A protein surface on which alanine and glycine lie among charged residues poses a problem of both shape and solvation: a binder must cover low-lying nonpolar groups while leaving the neighboring charges paired or in water. The site considered here, on a MarR family DNA-binding transcriptional regulator from Actinomycetes, was of this kind. All structures and binding outcomes below were computed rather than measured.

Target sequence: MAARPADALPARPRTPSLLYAVKQVELAVRAHLDELLRVSGTTVLQYTALTVLARRDGLTTAELARNSFVTPQAMGELVTALERRGLIERRPDPGNRRRLLISLTGAGAELLAGLDEPVRGLEERMVSAFTADERAAFADHLNRARAALAAEPAR

Starting minibinder, 90 residues: MDEAVEALSRDPDVRRLIEPFVEEARKMLRRRGESGSEDNIRRAARELLENSRRAQIIFRYIASKLKDFGISDLEEAKRVFLRLVLRASQ

Predicted complex (target, then binder):
Amino acid sequence: MAARPADALPARPRTPSLLYAVKQVELAVRAHLDELLRVSGTTVLQYTALTVLARRDGLTTAELARNSFVTPQAMGELVTALERRGLIERRPDPGNRRRLLISLTGAGAELLAGLDEPVRGLEERMVSAFTADERAAFADHLNRARAALAAEPAR
Amino acid sequence: MDEAVEALSRDPDVRRLIEPFVEEARKMLRRRGESGSEDNIRRAARELLENSRRAQIIFRYIASKLKDFGISDLEEAKRVFLRLVLRASQ
């Protein structure tokens, strides 16, 4: 007795996927970060670029764009805005005079250092219901998921 | 490197970044009931570098400036950084 395709089916209700869950967390983080950064006059994209430069000094626009998840064209505009604010500087690459390398200025470092406390507050809020072991597992699982999908070199 | 420490101690951007770092180290020591001795400040600063994202941002900026003085080794950069911190704490 074959079951009728009542089985046939509206598409089976999707259990919210992990991909959707990740998206929802990112959107919530972005919304809170936007609010937090508004006082300093810094957009989320500007903040992201500055954090990349704080970890890796001396990047081309293309490298910064890749690590900040924007197109090279969009990054060019962002770099111009950040440079106008005195938060970054560009210097010729000693090994290739046709390339410009982007670095954080002292003002850029100061801005990021001053944002650390409120950003940590947002992070604490995000994981406030987690135990210490759960926080460690969360960080580990996020890193492993990122590595599995690497547009970047695996760690 | 006395040359790097002397030059960066006079750099206004470096001073603005180092002064709050020194105060955070002193605050840590006060909470623990420890004196502000040179050895205690050095120890607190090392602990901050391991555990504070703010401290790491400051250190990495200063380490990038130390390359202009021929200092690229991370451990050497840390030693010079700690000398800047200690000088500013006096």

The binder presented helices 2 and 4 mainly to a helical stretch of the target between G106 and E123. The starting design served as the first lead, and each candidate was made from, and compared with, the current lead.

## Candidate 1: position 20

The substitution P to M at position 20 replaced a helix 2 proline that had no stable target contact. This binder was predicted to outperform the starting design and became the current lead. M20 packed against target A113, suggesting that the flexible side chain reached nonpolar surface that proline could not.

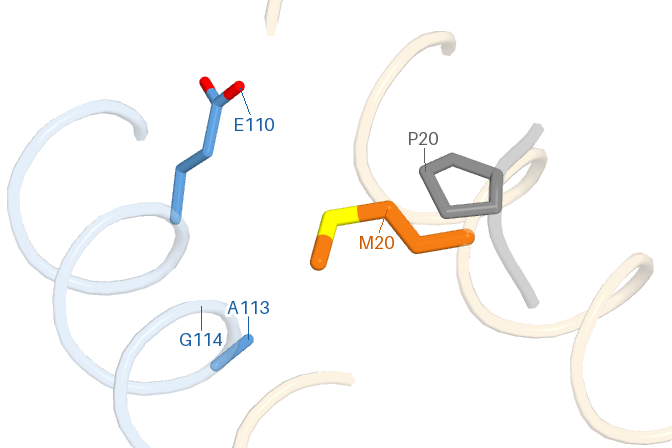
P to M at position 20 near target E110, A113 and G114, with the old side chain gray, the new one orange and target residues blue. Dashes in these pictures mark polar contacts in a single prediction; a bond that most other predictions lack is treated as absent in the text.

## Candidate 2: position 57

In helix 4, I to K at position 57 replaced a side chain resting on target A109 and L112. The prediction was a large setback. No reliable binding pose emerged, plausibly because burying a charge against this nonpolar patch was costly.

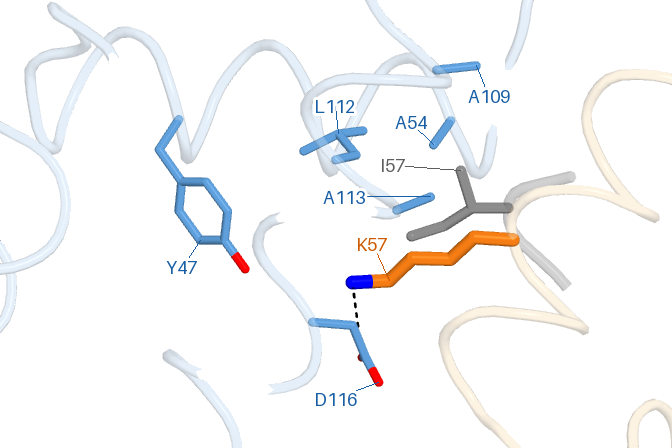
I to K at position 57, with target A109, L112 and A113.

## Candidate 3: position 16

Binder R16, in helix 2, formed a salt bridge with target E110. With R to Y at position 16, predicted affinity was greatly diminished. The complex could not be modelled with confidence, and the loss of the charge pair was a likely cause.

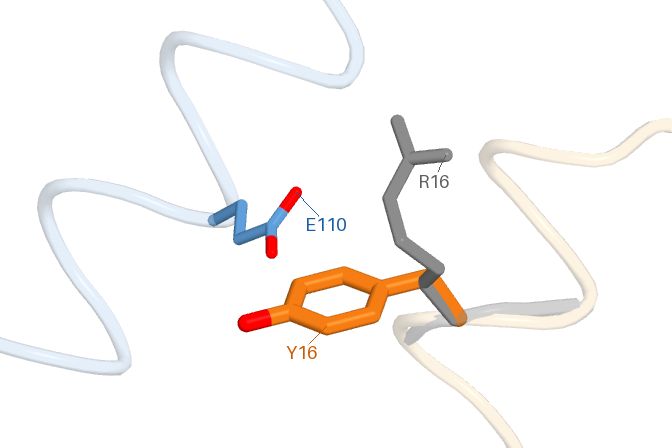
R to Y at position 16 beside target E110, with the variant superimposed on the earlier design's pose.

## Candidate 4: positions 54 and 74

This candidate combined R to K at position 54 (helix 4) with L to E at position 74 (helix 5). R54 had contacted target A113 and D116 and hydrogen-bonded to the A113 backbone, whereas L74 had no persistent contact. Computed binding strength was higher, and both substitutions entered the current lead. K54 kept the packing without the hydrogen bond, and E74 stayed off the interface. These contacts did not explain the gain, and neither substitution could be credited alone.

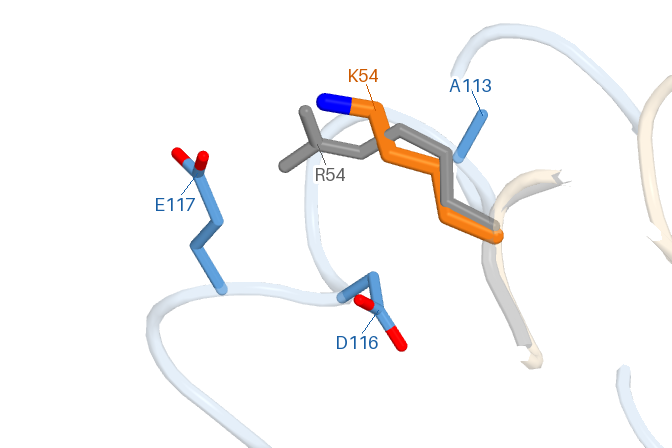
R to K at position 54, with target A113, D116 and E117.

## Candidate 5: position 57

The isoleucine on target A109 and L112 was exchanged for an aromatic residue by I to W at position 57. The modelled interaction lost much of its strength. W57 touched target T51, A54 and L112 but not A109, suggesting that the indole was too large to sit where isoleucine had.

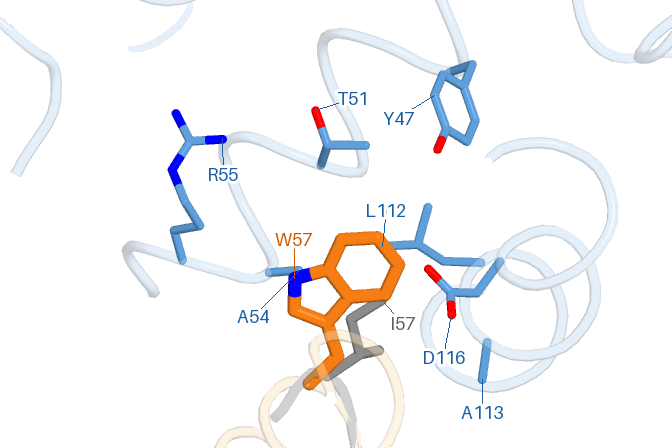
I to W at position 57, with target T51, A54 and L112.

## Candidate 6: position 20

M to W at position 20 replaced the methionine lying against target A113. Predicted binding dropped sharply. W20 spread over target E110, A113 and G114, while binder K65 came near the like-charged target R91. Despite its wider contact, the rigid ring may have fitted this shallow surface less well than methionine.

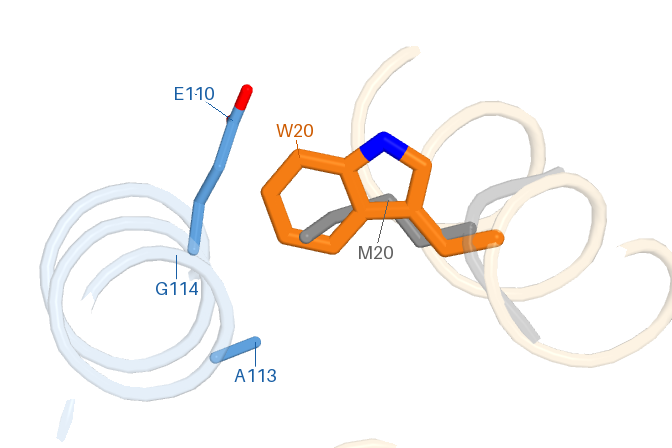
M to W at position 20, with target E110, A113 and G114.

## Candidate 7: position 54

K to L at position 54 removed the charge from a side chain contacting target A113 and D116. This binder was predicted to underperform the current lead. L54 kept both contacts, so the difference may have reflected a preference for positive charge near the acidic target residues D116 and E117.

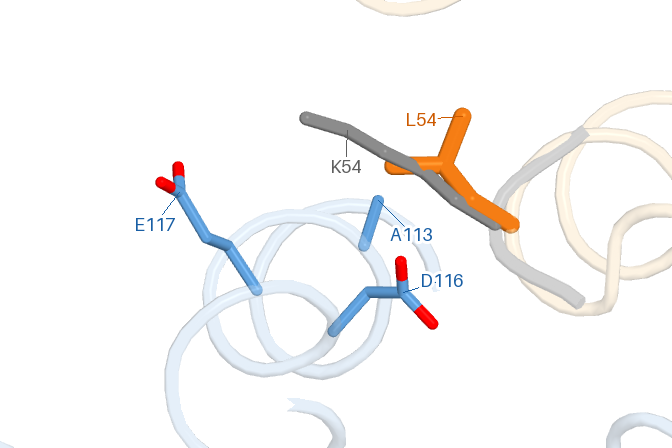
K to L at position 54, with target A113, D116 and E117.

## Candidate 8: position 57

I to F at position 57 put a phenyl ring where isoleucine met target A109 and L112. The computed result was a major setback. F57 contacted target A54 and L112 and, like tryptophan, lost A109. Hydrophobicity was apparently insufficient without a compact shape.

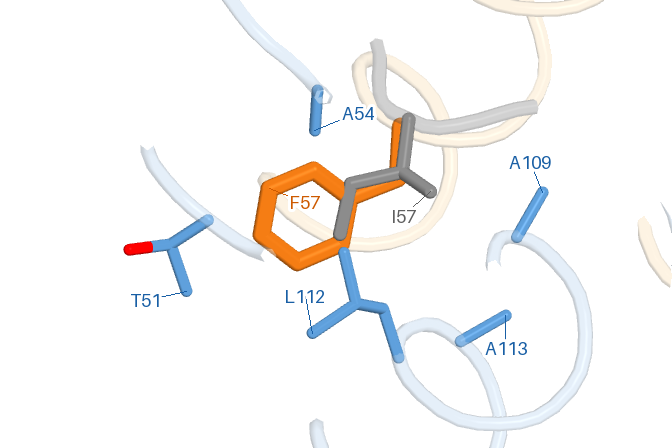
I to F at position 57, with target A54, A109 and L112.

## Candidate 9: position 61

Binder Y61, in helix 4, lay across target T105, G106 and A109 and hydrogen-bonded to the G106 backbone. After Y to R at position 61, predicted affinity was far lower. No dependable pose was found. Arginine probably could not reproduce the ring's close fit over the backbone exposed at glycine.

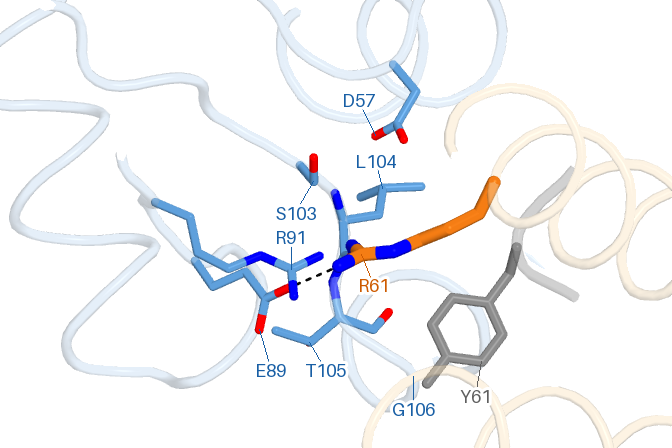
Y to R at position 61, with target R91, T105 and G106.

## Candidate 10: position 57

I to R at position 57 replaced the isoleucine contacting target A109 and L112. Modelled binding strength was far below that of the current lead. As with lysine, the binder could not be placed reliably, consistent with a patch that disfavored long, charged side chains.

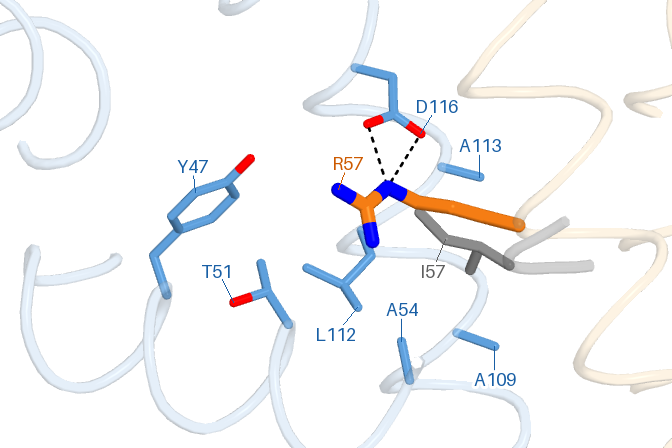
I to R at position 57, with target A109, L112 and D116.

## Candidate 11: position 17

L to W at position 17 enlarged a helix 2 residue packed against target A109 and E110. The predicted interaction weakened greatly. The binding geometry was left uncertain, although a lack of room for the indole between the helices was a reasonable explanation.

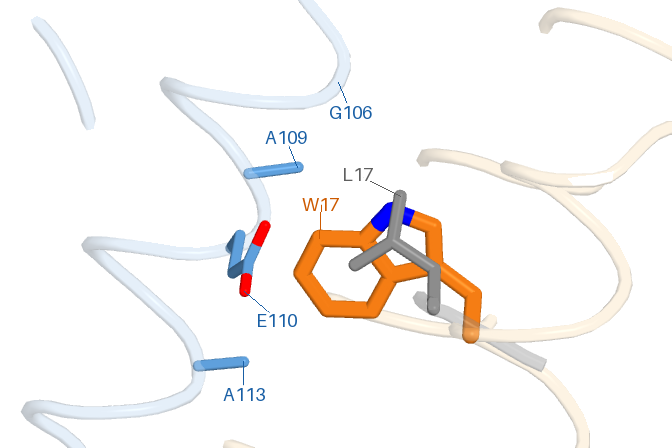
L to W at position 17, with target G106, A109, E110 and A113.

## Candidate 12: position 67

K to L at position 67 altered a helix 4 residue with no sustained target contact. Binding fell in the prediction. L67 likewise made no stable contact, and binder K54 gained a salt bridge with target E117, so the contacts did not account for the decline.

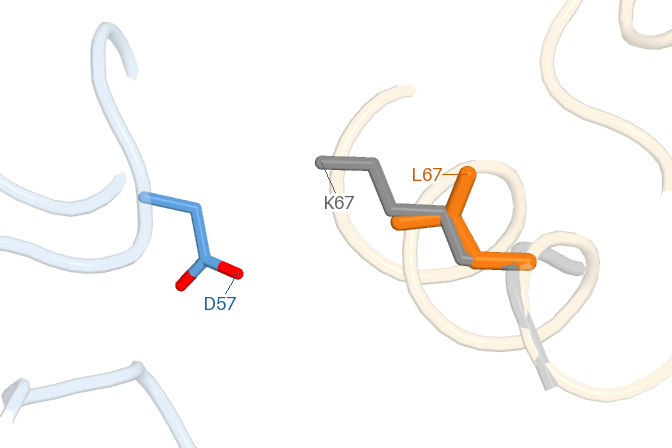
K to L at position 67, with target D57.

## Candidate 13: position 53

R to F at position 53 replaced the helix 4 arginine that formed a salt bridge with target E123. This binder was predicted to roughly match the current lead, which was retained. F53 packed against target T51 and R55, and this new contact may have offset the lost charge pair.

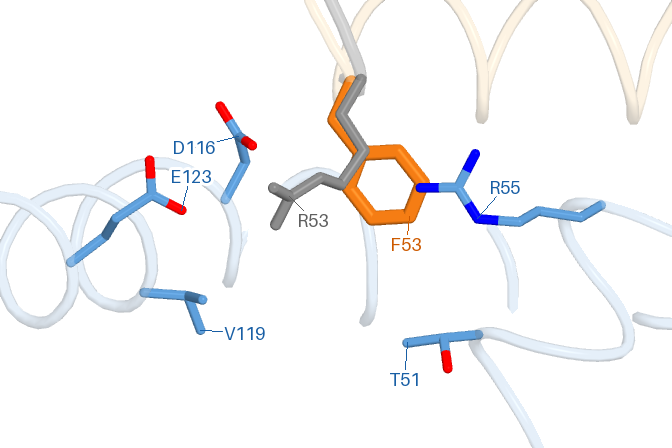
R to F at position 53, with target T51, R55 and E123.

## Candidate 14: positions 57 and 58

I to L at position 57 was combined with I to Y at position 58, both in helix 4. I57 had contacted target A109 and L112, and I58 target A113. The pair was predicted to be a large setback. L57 touched target L112 and A113, and Y58 remained on A113. In helix 2, binder L17 lost target A109, and binder M20 moved from target A113 to E110. Packing thus seemed disturbed across both helices, though neither substitution could be singled out.

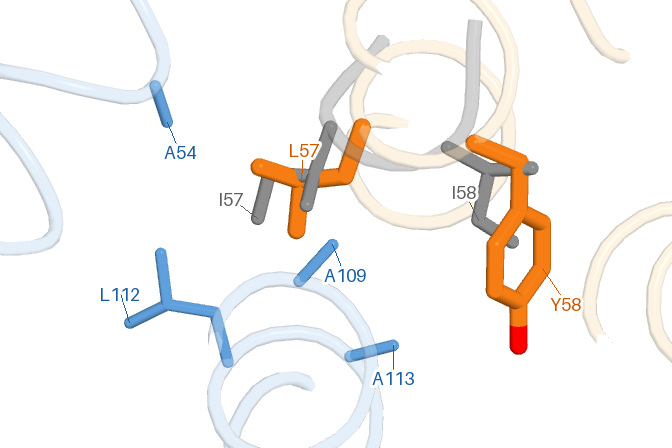
I to L at position 57 and I to Y at position 58, with target A109, L112 and A113.

## Candidate 15: positions 54 and 68

K to R at position 54 was paired with D to E at position 68, also in helix 4. K54 had rested on target A113 and D116, while D68 had no regular contact. Predicted affinity was diminished. R54 kept the packing and regained its hydrogen bond to the A113 backbone, and E68 only grazed target R91. The result agreed with candidate 4 in suggesting a preference for lysine, but a second substitution confounded both comparisons.

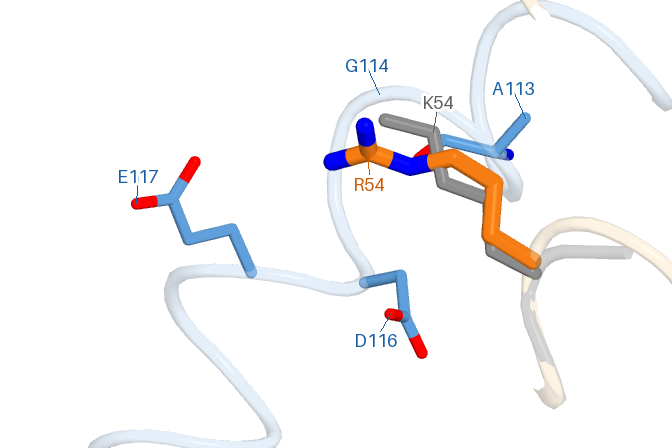
K to R at position 54, with target A113, D116 and E117.

## Candidate 16: position 67

K to R at position 67 preserved the charge of a residue lacking a stable target contact. Computed binding strength was about level, and the current lead was kept. R67 formed a salt bridge with target D57, while binder K65 approached target R91. The new pair may have been too exposed to water to contribute much.

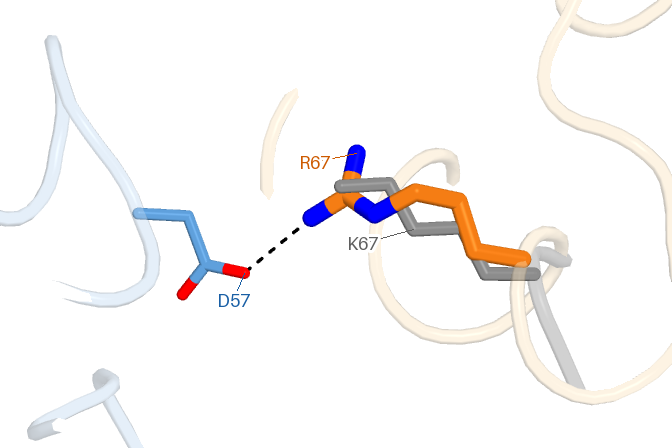
K to R at position 67, with target D57.

## Candidate 17: position 13

D to H at position 13 replaced a helix 2 aspartate that touched target G106. The modelled interaction gained strength, and this candidate became the current lead. H13 contacted target G106, A107 and E110 and hydrogen-bonded to E110, while binder K65 again lay near target R91. The gain probably came from broader packing and from exchanging a negative charge near E110 for a hydrogen-bond donor.

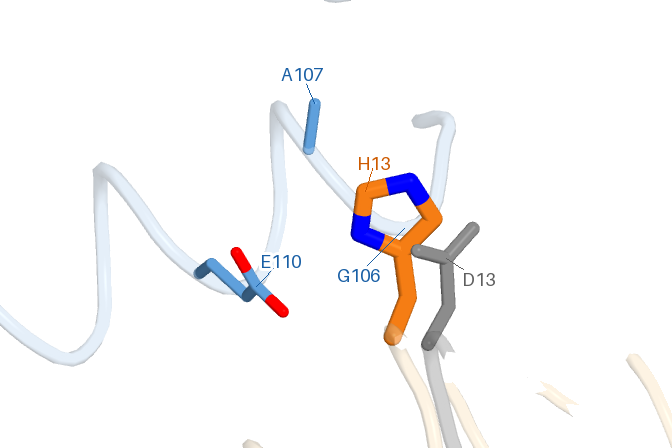
D to H at position 13, with target G106, A107 and E110.

## Candidate 18: position 65

K to L at position 65 replaced the helix 4 lysine lying close to the like-charged target R91. Predicted binding dropped. L65 made no lasting target contact, and removal of the apparent repulsion left the loss unexplained. As at position 67, leucine may have been poorly suited to an exposed site.

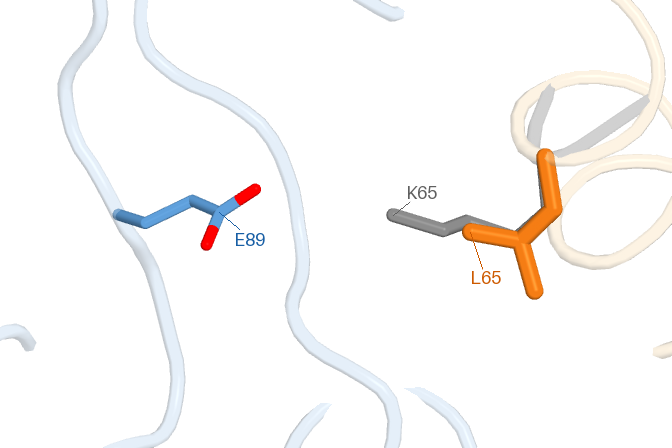
K to L at position 65, with target E89.

## Final design and preferences of the site

Candidate 17 was the best design overall, with predicted binding far stronger than that of the starting design. It carried D to H at position 13, P to M at position 20, R to K at position 54 and L to E at position 74, and its interface was modelled with confidence.

Final sequence: MDEAVEALSRDPHVRRLIEMFVEEARKMLRRRGESGSEDNIRRAARELLENSRKAQIIFRYIASKLKDFGISDEEEAKRVFLRLVLRASQ

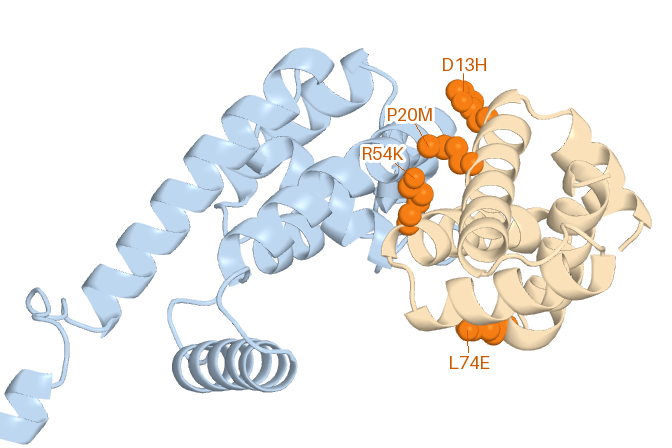
The final complex, with the target pale blue, the binder pale orange and side chains differing from the start as orange spheres.

The predictions favored a closely fitted nonpolar core over target A109, L112 and A113, formed by binder L17, M20, I57 and I58, with binder Y61 covering target G106 and hydrogen-bonding to its backbone. Around this core they favored hydrogen-bond donors and positive charges facing the target's acidic residues: binder H13 and R16 at target E110, and binder K54 beside target D116. Binder position 53 accepted either arginine or phenylalanine, and position 67 either lysine or arginine.

The predictions disfavored positive or aromatic side chains at binder position 57, tryptophan at 17 or 20, tyrosine at 16, arginine at 61, and leucine in place of lysine at 54, 65 or 67. Overall, they favored aliphatic side chains of moderate size at the center, a tyrosine at one edge and a polar, largely positive rim.